A phenylalanine on a β-strand marked this site on a gammaproteobacterial beta-hydroxyacyl-ACP dehydratase, an enzyme of fatty acid synthesis. A nanobody was modelled against that strand and the neighbouring helices and loops. All structures and binding outcomes described here were computed, and none was measured.

Target sequence: MTVWCKTAEPFANDHPCLAGHFPGNPIVPGTLILDRVIELLEHHLTEFSINEIITAKFMQPLLPEQGFKLRAEVKPGQISFECVVDDQTITAGKLAYIESGSNL

Starting nanobody: EVQLVESGGGVVQPGRSLRLSCAASGFTKRLYVMHWVRQAPGKGLEWIGNIVTSDFWEYNPSLKSLVTISRDDSTNTLYLQMNSLRAEDTAIYYCARSSPRGAGGIEDLVESASWGKGTLVTVSS

Predicted structure:
Amino acid sequence: MTVWCKTAEPFANDHPCLAGHFPGNPIVPGTLILDRVIELLEHHLTEFSINEIITAKFMQPLLPEQGFKLRAEVKPGQISFECVVDDQTITAGKLAYIESGSNL
Amino acid sequence: EVQLVESGGGVVQPGRSLRLSCAASGFTKRLYVMHWVRQAPGKGLEWIGNIVTSDFWEYNPSLKSLVTISRDDSTNTLYLQMNSLRAEDTAIYYCARSSPRGAGGIEDLVESASWGKGTLVTVSS
Repeated sequence: MTVWCKTAEPFANDHPCLAGHFPGNPIVPGTLILDRVIELLEHHLTEFSINEIITAKFMQPLLPEQGFKLRAEVKPGQISFECVVDDQTITAGKLAYIESGSNL
Repeated sequence: EVQLVESGGGVVQPGRSLRLSCAASGFTKRLYVMHWVRQAPGKGLEWIGNIVTSDFWEYNPSLKSLVTISRDDSTNTLYLQMNSLRAEDTAIYYCARSSPRGAGGIEDLVESASWGKGTLVTVSS
């Protein structure tokens, strides 16, 4: 099994998605956290294409200007991940992948 | 190919509850987010919330106490449970499907999501 870690860059306070989420209380949308996780994993694992969210759990909000540590474990056909801020897991899940170039 | 069909709308008395359904079909890809959005007469679109899994969801804080979103993966059905309905909840209710990669707000949904035709809910005595 392969264990991988990366610190994700924070989302800026002026990120366009924060204005409506939520006025007076900006919180990074959970789906943007997932998008960043998928982006980081695909950048690192260039021969893999993530194609399914098997499980996912949104535990705590991420604030603007907070970075998170992404930890991932790669297994055949799936990746387990967790996003950690100050030693607390804020998001975790499992993703499925296929090798690049597969359209099936 | 993606088809989304809402149902369960109708006339309901204030203070009552209503559950809407969205039947989804035509999915061969699995990396998606489901949303409920509504549009009251003469108003713009209002995002209600989304769900990725039973443990990964977000609601519009102004509606959080009114709504619960759930899904049944065995039937590919998305649900919206609404409680303590008021006249201001009269609207057309839509389900929508988006990619996680751009589901940052209502504007992204308008441009890139698949949408159902909507189901009308009228809250009236």

Residues are numbered sequentially along each chain, not by an antibody scheme. Each variant was made from the incumbent, the best nanobody so far, and compared with it. Substitutions always refer to the binder.

## Variant 1: F56L

Binder F56, in CDR2, lay against target G30, L34, A56, K57, F58 and T91. Replacing it with leucine was predicted to be strongly deleterious. The variant could not be placed reliably on the target, perhaps because leucine, though hydrophobic, lacks the ring's broad, flat surface.

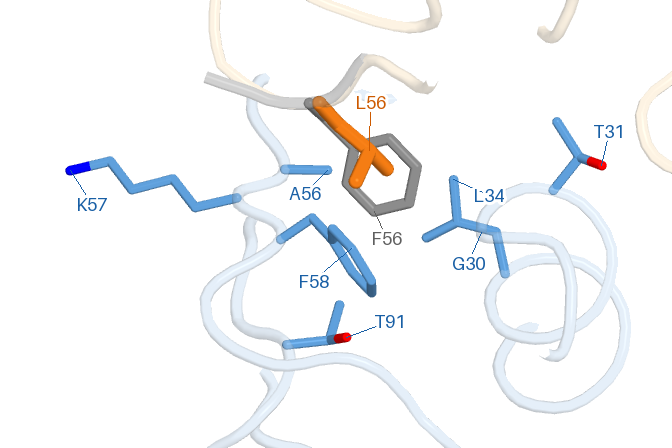
F56L is shown with the old side chain in gray, the new one in orange, and target residues including G30, L34 and F58 in blue. In every panel, a dashed line is a polar contact in that particular model; the text follows the consensus of the predictions, so the two can differ.

## Variant 2: L31N and D55A

In CDR1, L31 touched target I38, E52 and I53, while D55 in CDR2 met target K57 and made a backbone-to-backbone hydrogen bond with target F58. With L31N and D55A, predicted affinity fell sharply, and no dependable binding mode emerged. A polar amide may have been a poor neighbour for the target isoleucines, although the two substitutions were not separated.

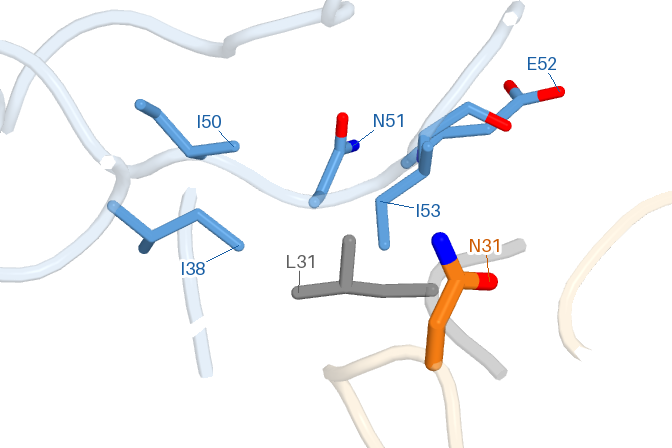
L31N is shown beside target I38, I50, N51, E52 and I53.

## Variant 3: F56D

F56D put aspartate in place of the ring lying between target L34 on the helix and target F58 on the strand. The variant came out far behind in the prediction. Its placement was uncertain, plausibly because burying a small, charged group among nonpolar surfaces is costly.

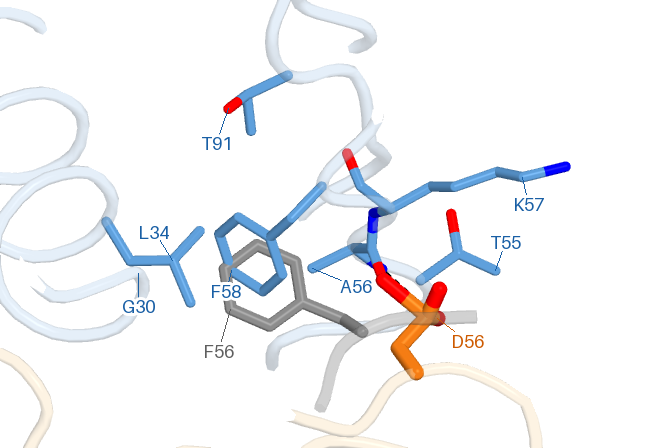
F56D is shown among target residues including L34, A56 and F58.

## Variant 4: V33I and E58F

V33I enlarged a CDR1 residue resting on target T31. E58F replaced a CDR2 glutamate that touched target P29 and F58 and hydrogen-bonded to target H21 and the backbone of target G30. The predicted effect was strongly negative, with no trustworthy complex. A phenylalanine side chain cannot make those hydrogen bonds, but crowding by the isoleucine could also have contributed.

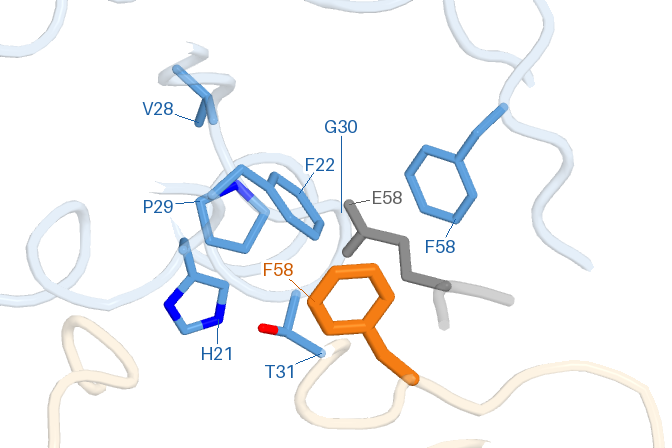
Binder substitution E58F is shown near target H21, P29, G30 and F58.

## Variant 5: D55M and G104L

D55M altered the residue beside target K57, and G104L added a side chain where CDR3 grazed target C17 and P29. Together they were predicted to be neutral, so the starting design remained the incumbent.

Binder M55 kept the contact with target K57 and the backbone bond to target F58, suggesting that this pairing did not require aspartate. Binder L104 reached target L32, while binder R101 lost its salt bridge to target E42.

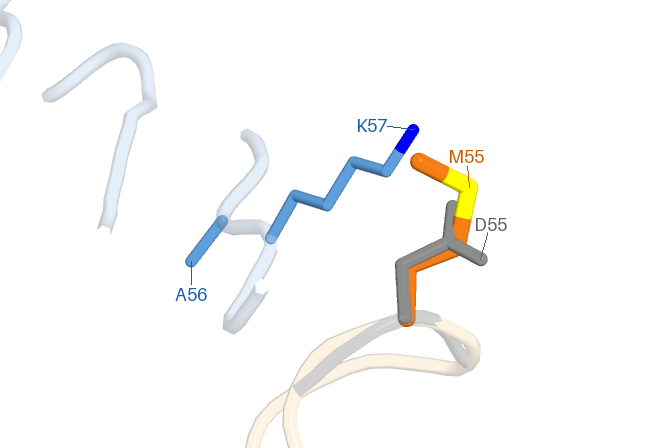
D55M is shown next to target A56 and K57.

## Variant 6: F56H

F56H exchanged the phenyl ring against target G30, L34 and F58 for an imidazole. Predicted affinity fell steeply, and the model found no convincing orientation. A flat ring alone was apparently insufficient, histidine being smaller and more polar than phenylalanine.

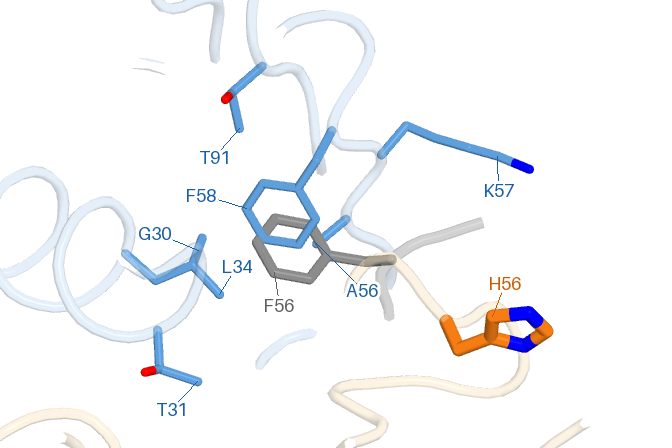
F56H is shown with target residues including G30, L34, F58 and T91.

## Variant 7: V33L and V52L

Two valines became leucines: V33, which touched target T31, and V52 in CDR2, which touched target L34 and I53. The pair was predicted to be highly deleterious. There was no reliable structure to inspect, but one or both longer side chains may have overfilled a close fit.

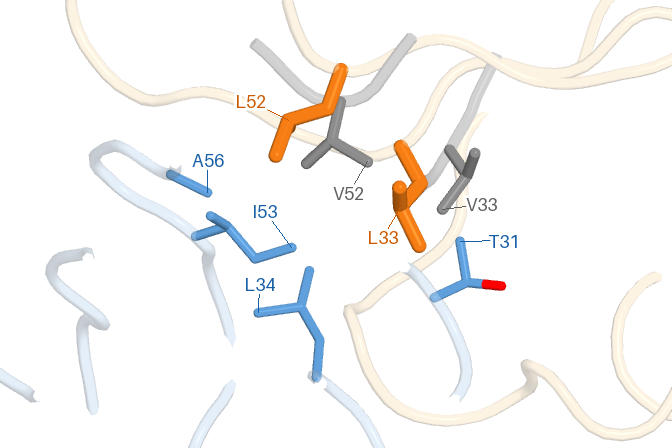
V52L and V33L are shown with target T31, L34, I53 and A56.

## Variant 8: G104S

G104S placed a small polar side chain on the CDR3 glycine that brushed target C17 and P29. Predicted affinity rose, and this variant became the incumbent.

The serine itself still only skimmed those residues. Elsewhere, binder F56 gained contact with target T31 and binder P100 with target D35, while binder A103 traded a backbone hydrogen bond to target T31 for packing. Contacts with target T55 and E42 were lost. The benefit may have come from a resettling of the loop.

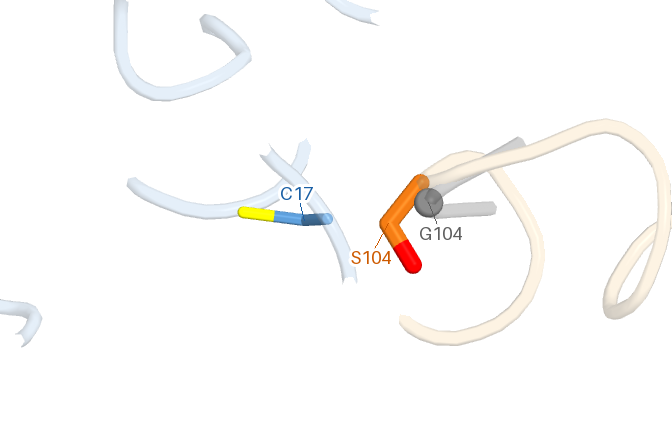
G104S is shown beside target C17.

## Variant 9: T53H and A103V

In CDR2, T53 touched target A56 and hydrogen-bonded to its backbone, while A103 in CDR3 sat against target T31. T53H with A103V came out far behind in the prediction and gave no credible placement. Both substitutions added bulk at close contacts, and histidine also removed the threonine hydroxyl, so either could have been responsible.

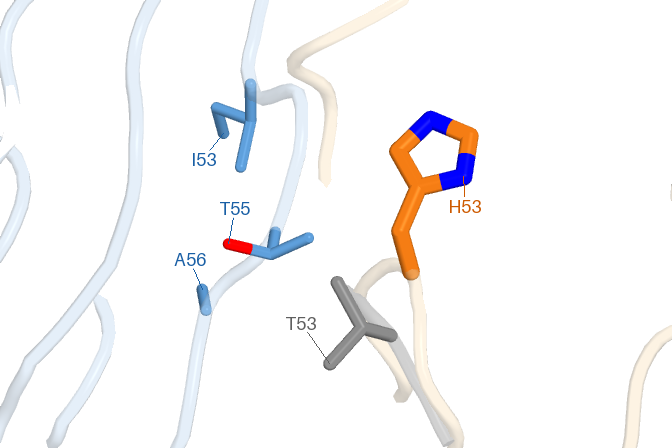
T53H is shown laid onto the earlier design's pose, near target I53, T55 and A56.

## Variant 10: R30S and Y59M

R30S shortened a CDR1 residue at the fringe of target N51, E52 and I53, and Y59M replaced a CDR2 ring that grazed target F22. Predicted affinity was essentially unchanged, and neither substitution was kept. Both new residues made only glancing contacts, consistent with peripheral roles in this incumbent.

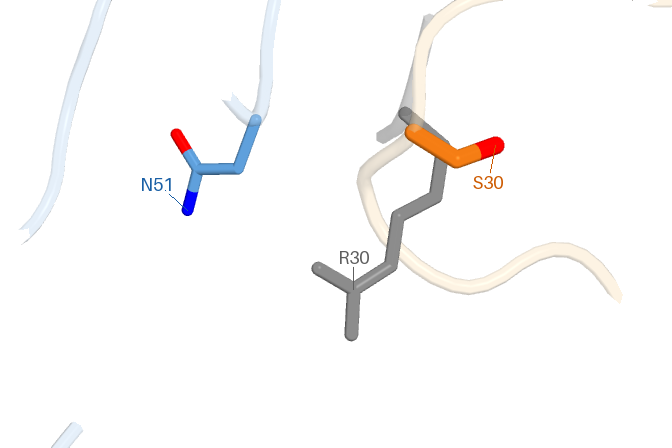
R30S is shown near target N51.

## Variant 11: I106L

I106L changed the branching of a CDR3 residue that had no persistent contact with the target. The predicted effect was neutral, and the incumbent stayed. Leucine likewise remained off the interface, which probably explains the result, although the contact with target E52 shifted from binder L31 to a salt bridge from binder R30.

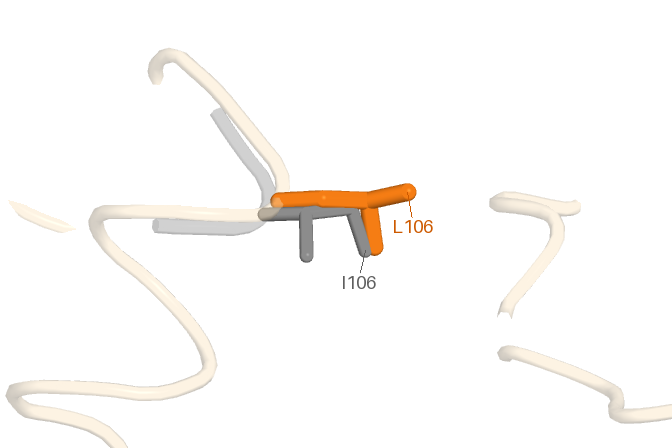
I106L is shown with no target residue close enough to be drawn.

## Variant 12: L31I and A103S

L31I reshaped the side chain lying on target I38, I50, N51, E52 and I53, and A103S added a hydroxyl to the residue against target T31. The combination was predicted to be beneficial, and both substitutions were carried forward.

Binder I31 kept the same neighbours, and binder S103 hydrogen-bonded to target T31. Binder S104 gained contact with target L32, while binder V52 lost target I53. The new bond offered a plausible explanation, but a better fit of isoleucine could not be excluded.

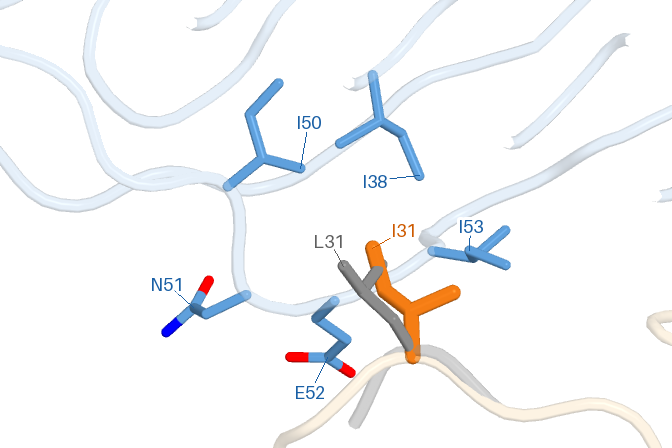
L31I is shown against target I38, I50, N51, E52 and I53.

## Variant 13: K29R and F56G

K29R changed a CDR1 lysine that lightly touched target N51 and E52. F56G removed the ring contacting target G30, T31, L34, A56, K57 and F58. Predicted affinity fell by a wide margin.

Binder R29 made no lasting contact. Binder G56 formed a backbone bond with target A56 and binder V52 gained hydrophobic contacts, but binder D55 lost its hold on target K57 and F58. Given the other substitutions at binder position 56, the missing ring was the likelier cause.

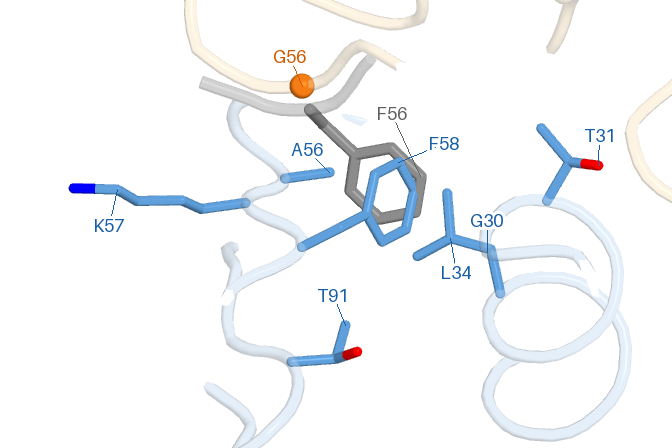
F56G is shown among target residues including T31, L34, A56 and F58.

## Variant 14: S104G and G105T

S104G returned glycine to a CDR3 position that now touched target C17 and L32, and G105T changed its neighbour, which had no regular target contact. This variant came out ahead in the prediction and became the incumbent.

Binder G104 brushed target C17, P29 and L32, binder T105 grazed target P16 and C17, and framework W47 gained contact with target H21. These modest changes did not clearly explain the gain. Threonine may have restricted the loop usefully, but it was not tested alone.

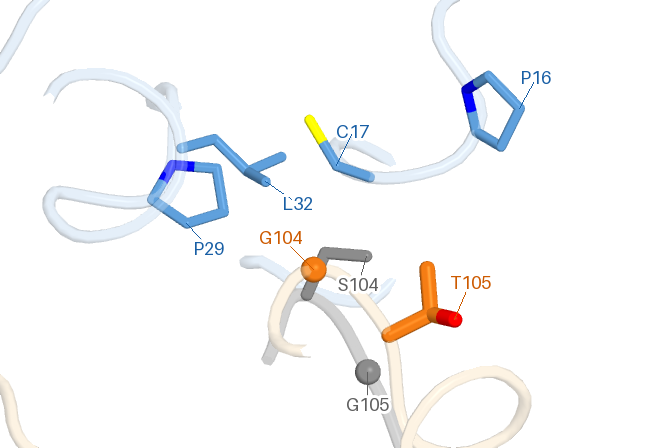
S104G and G105T are shown with target P16, C17, P29 and L32.

## Variant 15: T53Y

T53Y introduced a large aromatic residue where threonine touched target A56 and bonded to its backbone. The predicted effect was severely negative, and the binding mode became uncertain. As with histidine earlier, a ring probably could not fit where a short hydroxyl-bearing side chain had approached the strand.

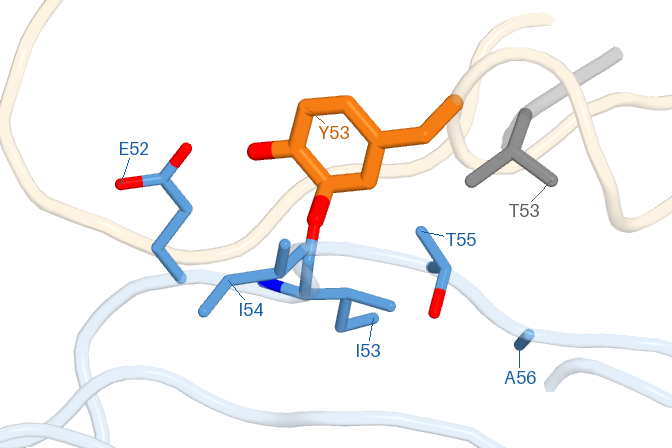
T53Y is shown alongside target residues E52 through A56.

## Variant 16: G104Q

G104Q put a long polar side chain where glycine skimmed target C17, P29 and L32. It was predicted to be strongly deleterious.

The glutamine only grazed target T31, and CDR3 contacts shifted: binder R101 reached target I38 and E42, and the binder G102 backbone bonded to target D35. Meanwhile binder S103, P100 and W47 lost their respective interactions with target T31, D35 and H21. Glutamine seemed to displace the loop without finding a good partner itself.

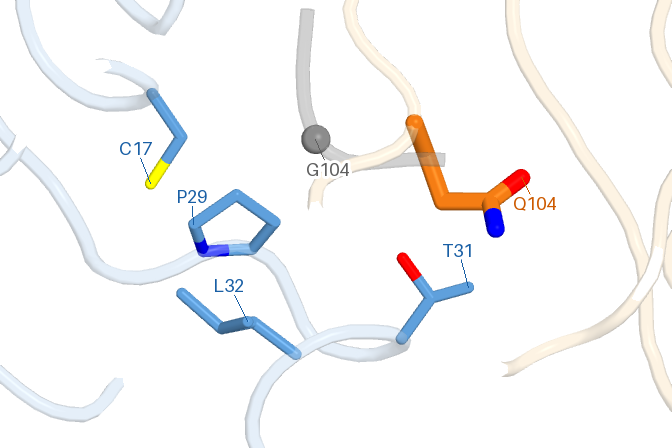
G104Q is shown with target C17, P29, T31 and L32.

## Variant 17: R30Y

In this incumbent, binder R30 lay against target E52 and formed a salt bridge with it. R30Y came out far behind in the prediction.

Tyrosine contacted target N51 instead, and binder S103 lost its hydrogen bond to target T31. Because the earlier variant containing R30S was predicted to be neutral, loss of charge was an incomplete explanation. The bulky ring may also have shifted the nanobody.

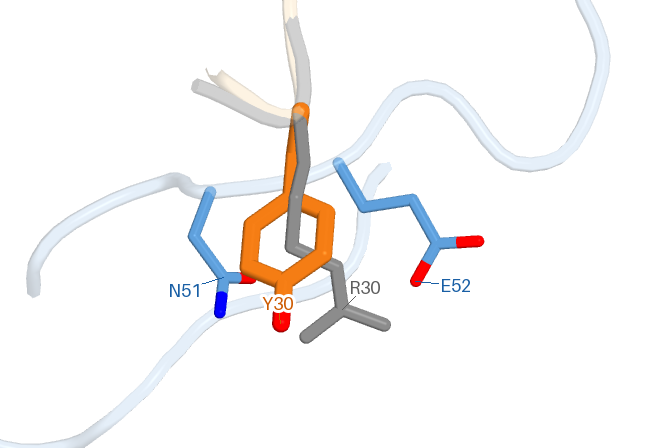
R30Y is shown beside target N51 and E52.

## Variant 18: F56I

F56I substituted a β-branched side chain for the ring against target G30, T31, A56, K57 and F58. Predicted affinity fell heavily, with no well-defined complex. Like leucine, isoleucine presumably supplied hydrophobicity without the necessary size and shape.

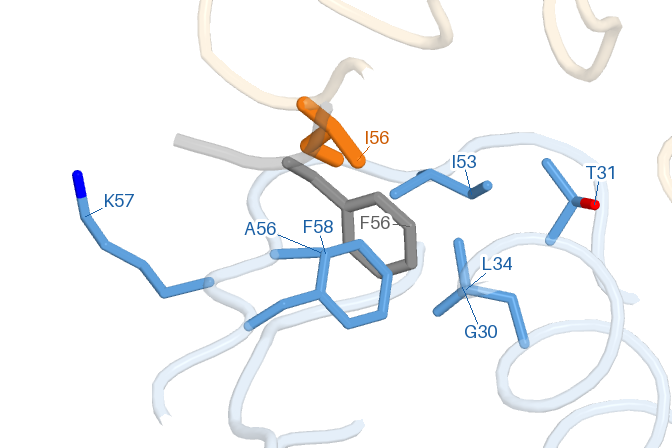
F56I is shown with target residues including G30, L34, A56 and F58.

## Variant 19: W57I and G104L

W57I replaced a CDR2 tryptophan in marginal contact with target F58, and G104L replaced the glycine near target C17, P29 and L32. The predicted effect was negative, and the incumbent was retained.

Binder I57 remained marginal and binder L104 again reached target L32. Among other shifts, binder W47 lost target H21 and binder F56 lost target T31. G104L had earlier been part of a neutral pair, so the cost may have come from W57I or from leucine in the altered loop.

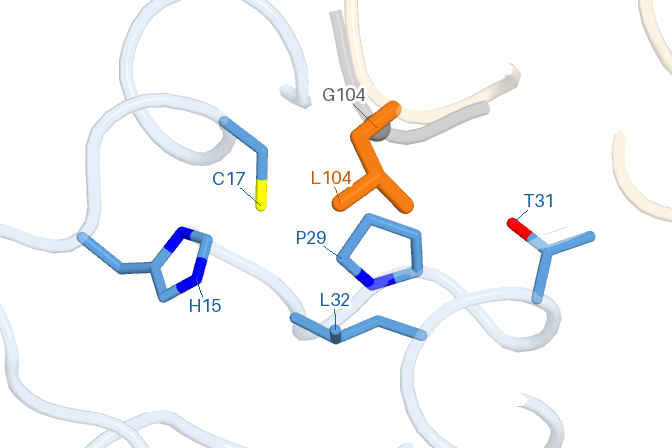
G104L is shown with target H15, C17, P29, T31 and L32.

## The overall best design

Variant 14 was the overall best and came out far ahead of the start in the prediction. It carried L31I, A103S and G105T, with binder position 104 back at glycine.

Final nanobody: EVQLVESGGGVVQPGRSLRLSCAASGFTKRIYVMHWVRQAPGKGLEWIGNIVTSDFWEYNPSLKSLVTISRDDSTNTLYLQMNSLRAEDTAIYYCARSSPRGSGTIEDLVESASWGKGTLVTVSS

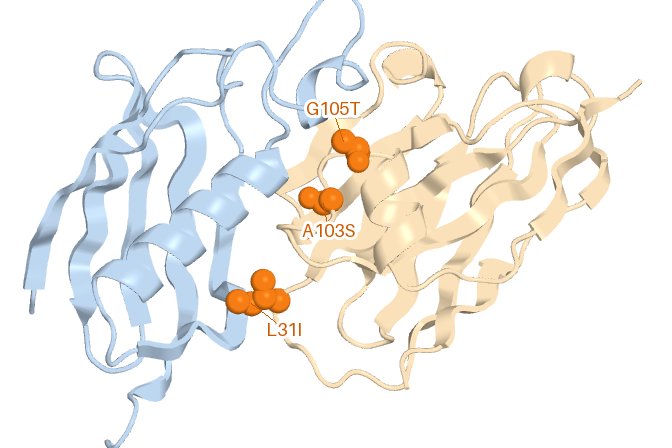
The final complex is shown with the target in pale blue, the binder in pale orange, and side chains that differ from the start as orange spheres.

## What this target wanted from a binder

The predictions favored an interface built around CDR2, with binder F56 between the target helix and the strand bearing target F58. Every replacement tried there, whether aliphatic, polar, charged or glycine, fared much worse. Around it, they favored a compact T53 bonding to the target A56 backbone, main-chain pairing of binder position 55 with target F58, and binder E58 bonding to target H21 and G30, though that glutamate was changed only in a pair.

In CDR1, the preferred design had hydrophobic I31 against target I38, I50 and I53, with binder R30 beside target E52. In CDR3, it had small residues: S103 bonding to target T31, followed by glycine and threonine. The predictions argued against rings at binder position 53, tyrosine at 30 and glutamine at 104. On the weaker evidence of paired substitutions, they also disfavored asparagine at binder position 31 and added bulk at 33, 52 and 103.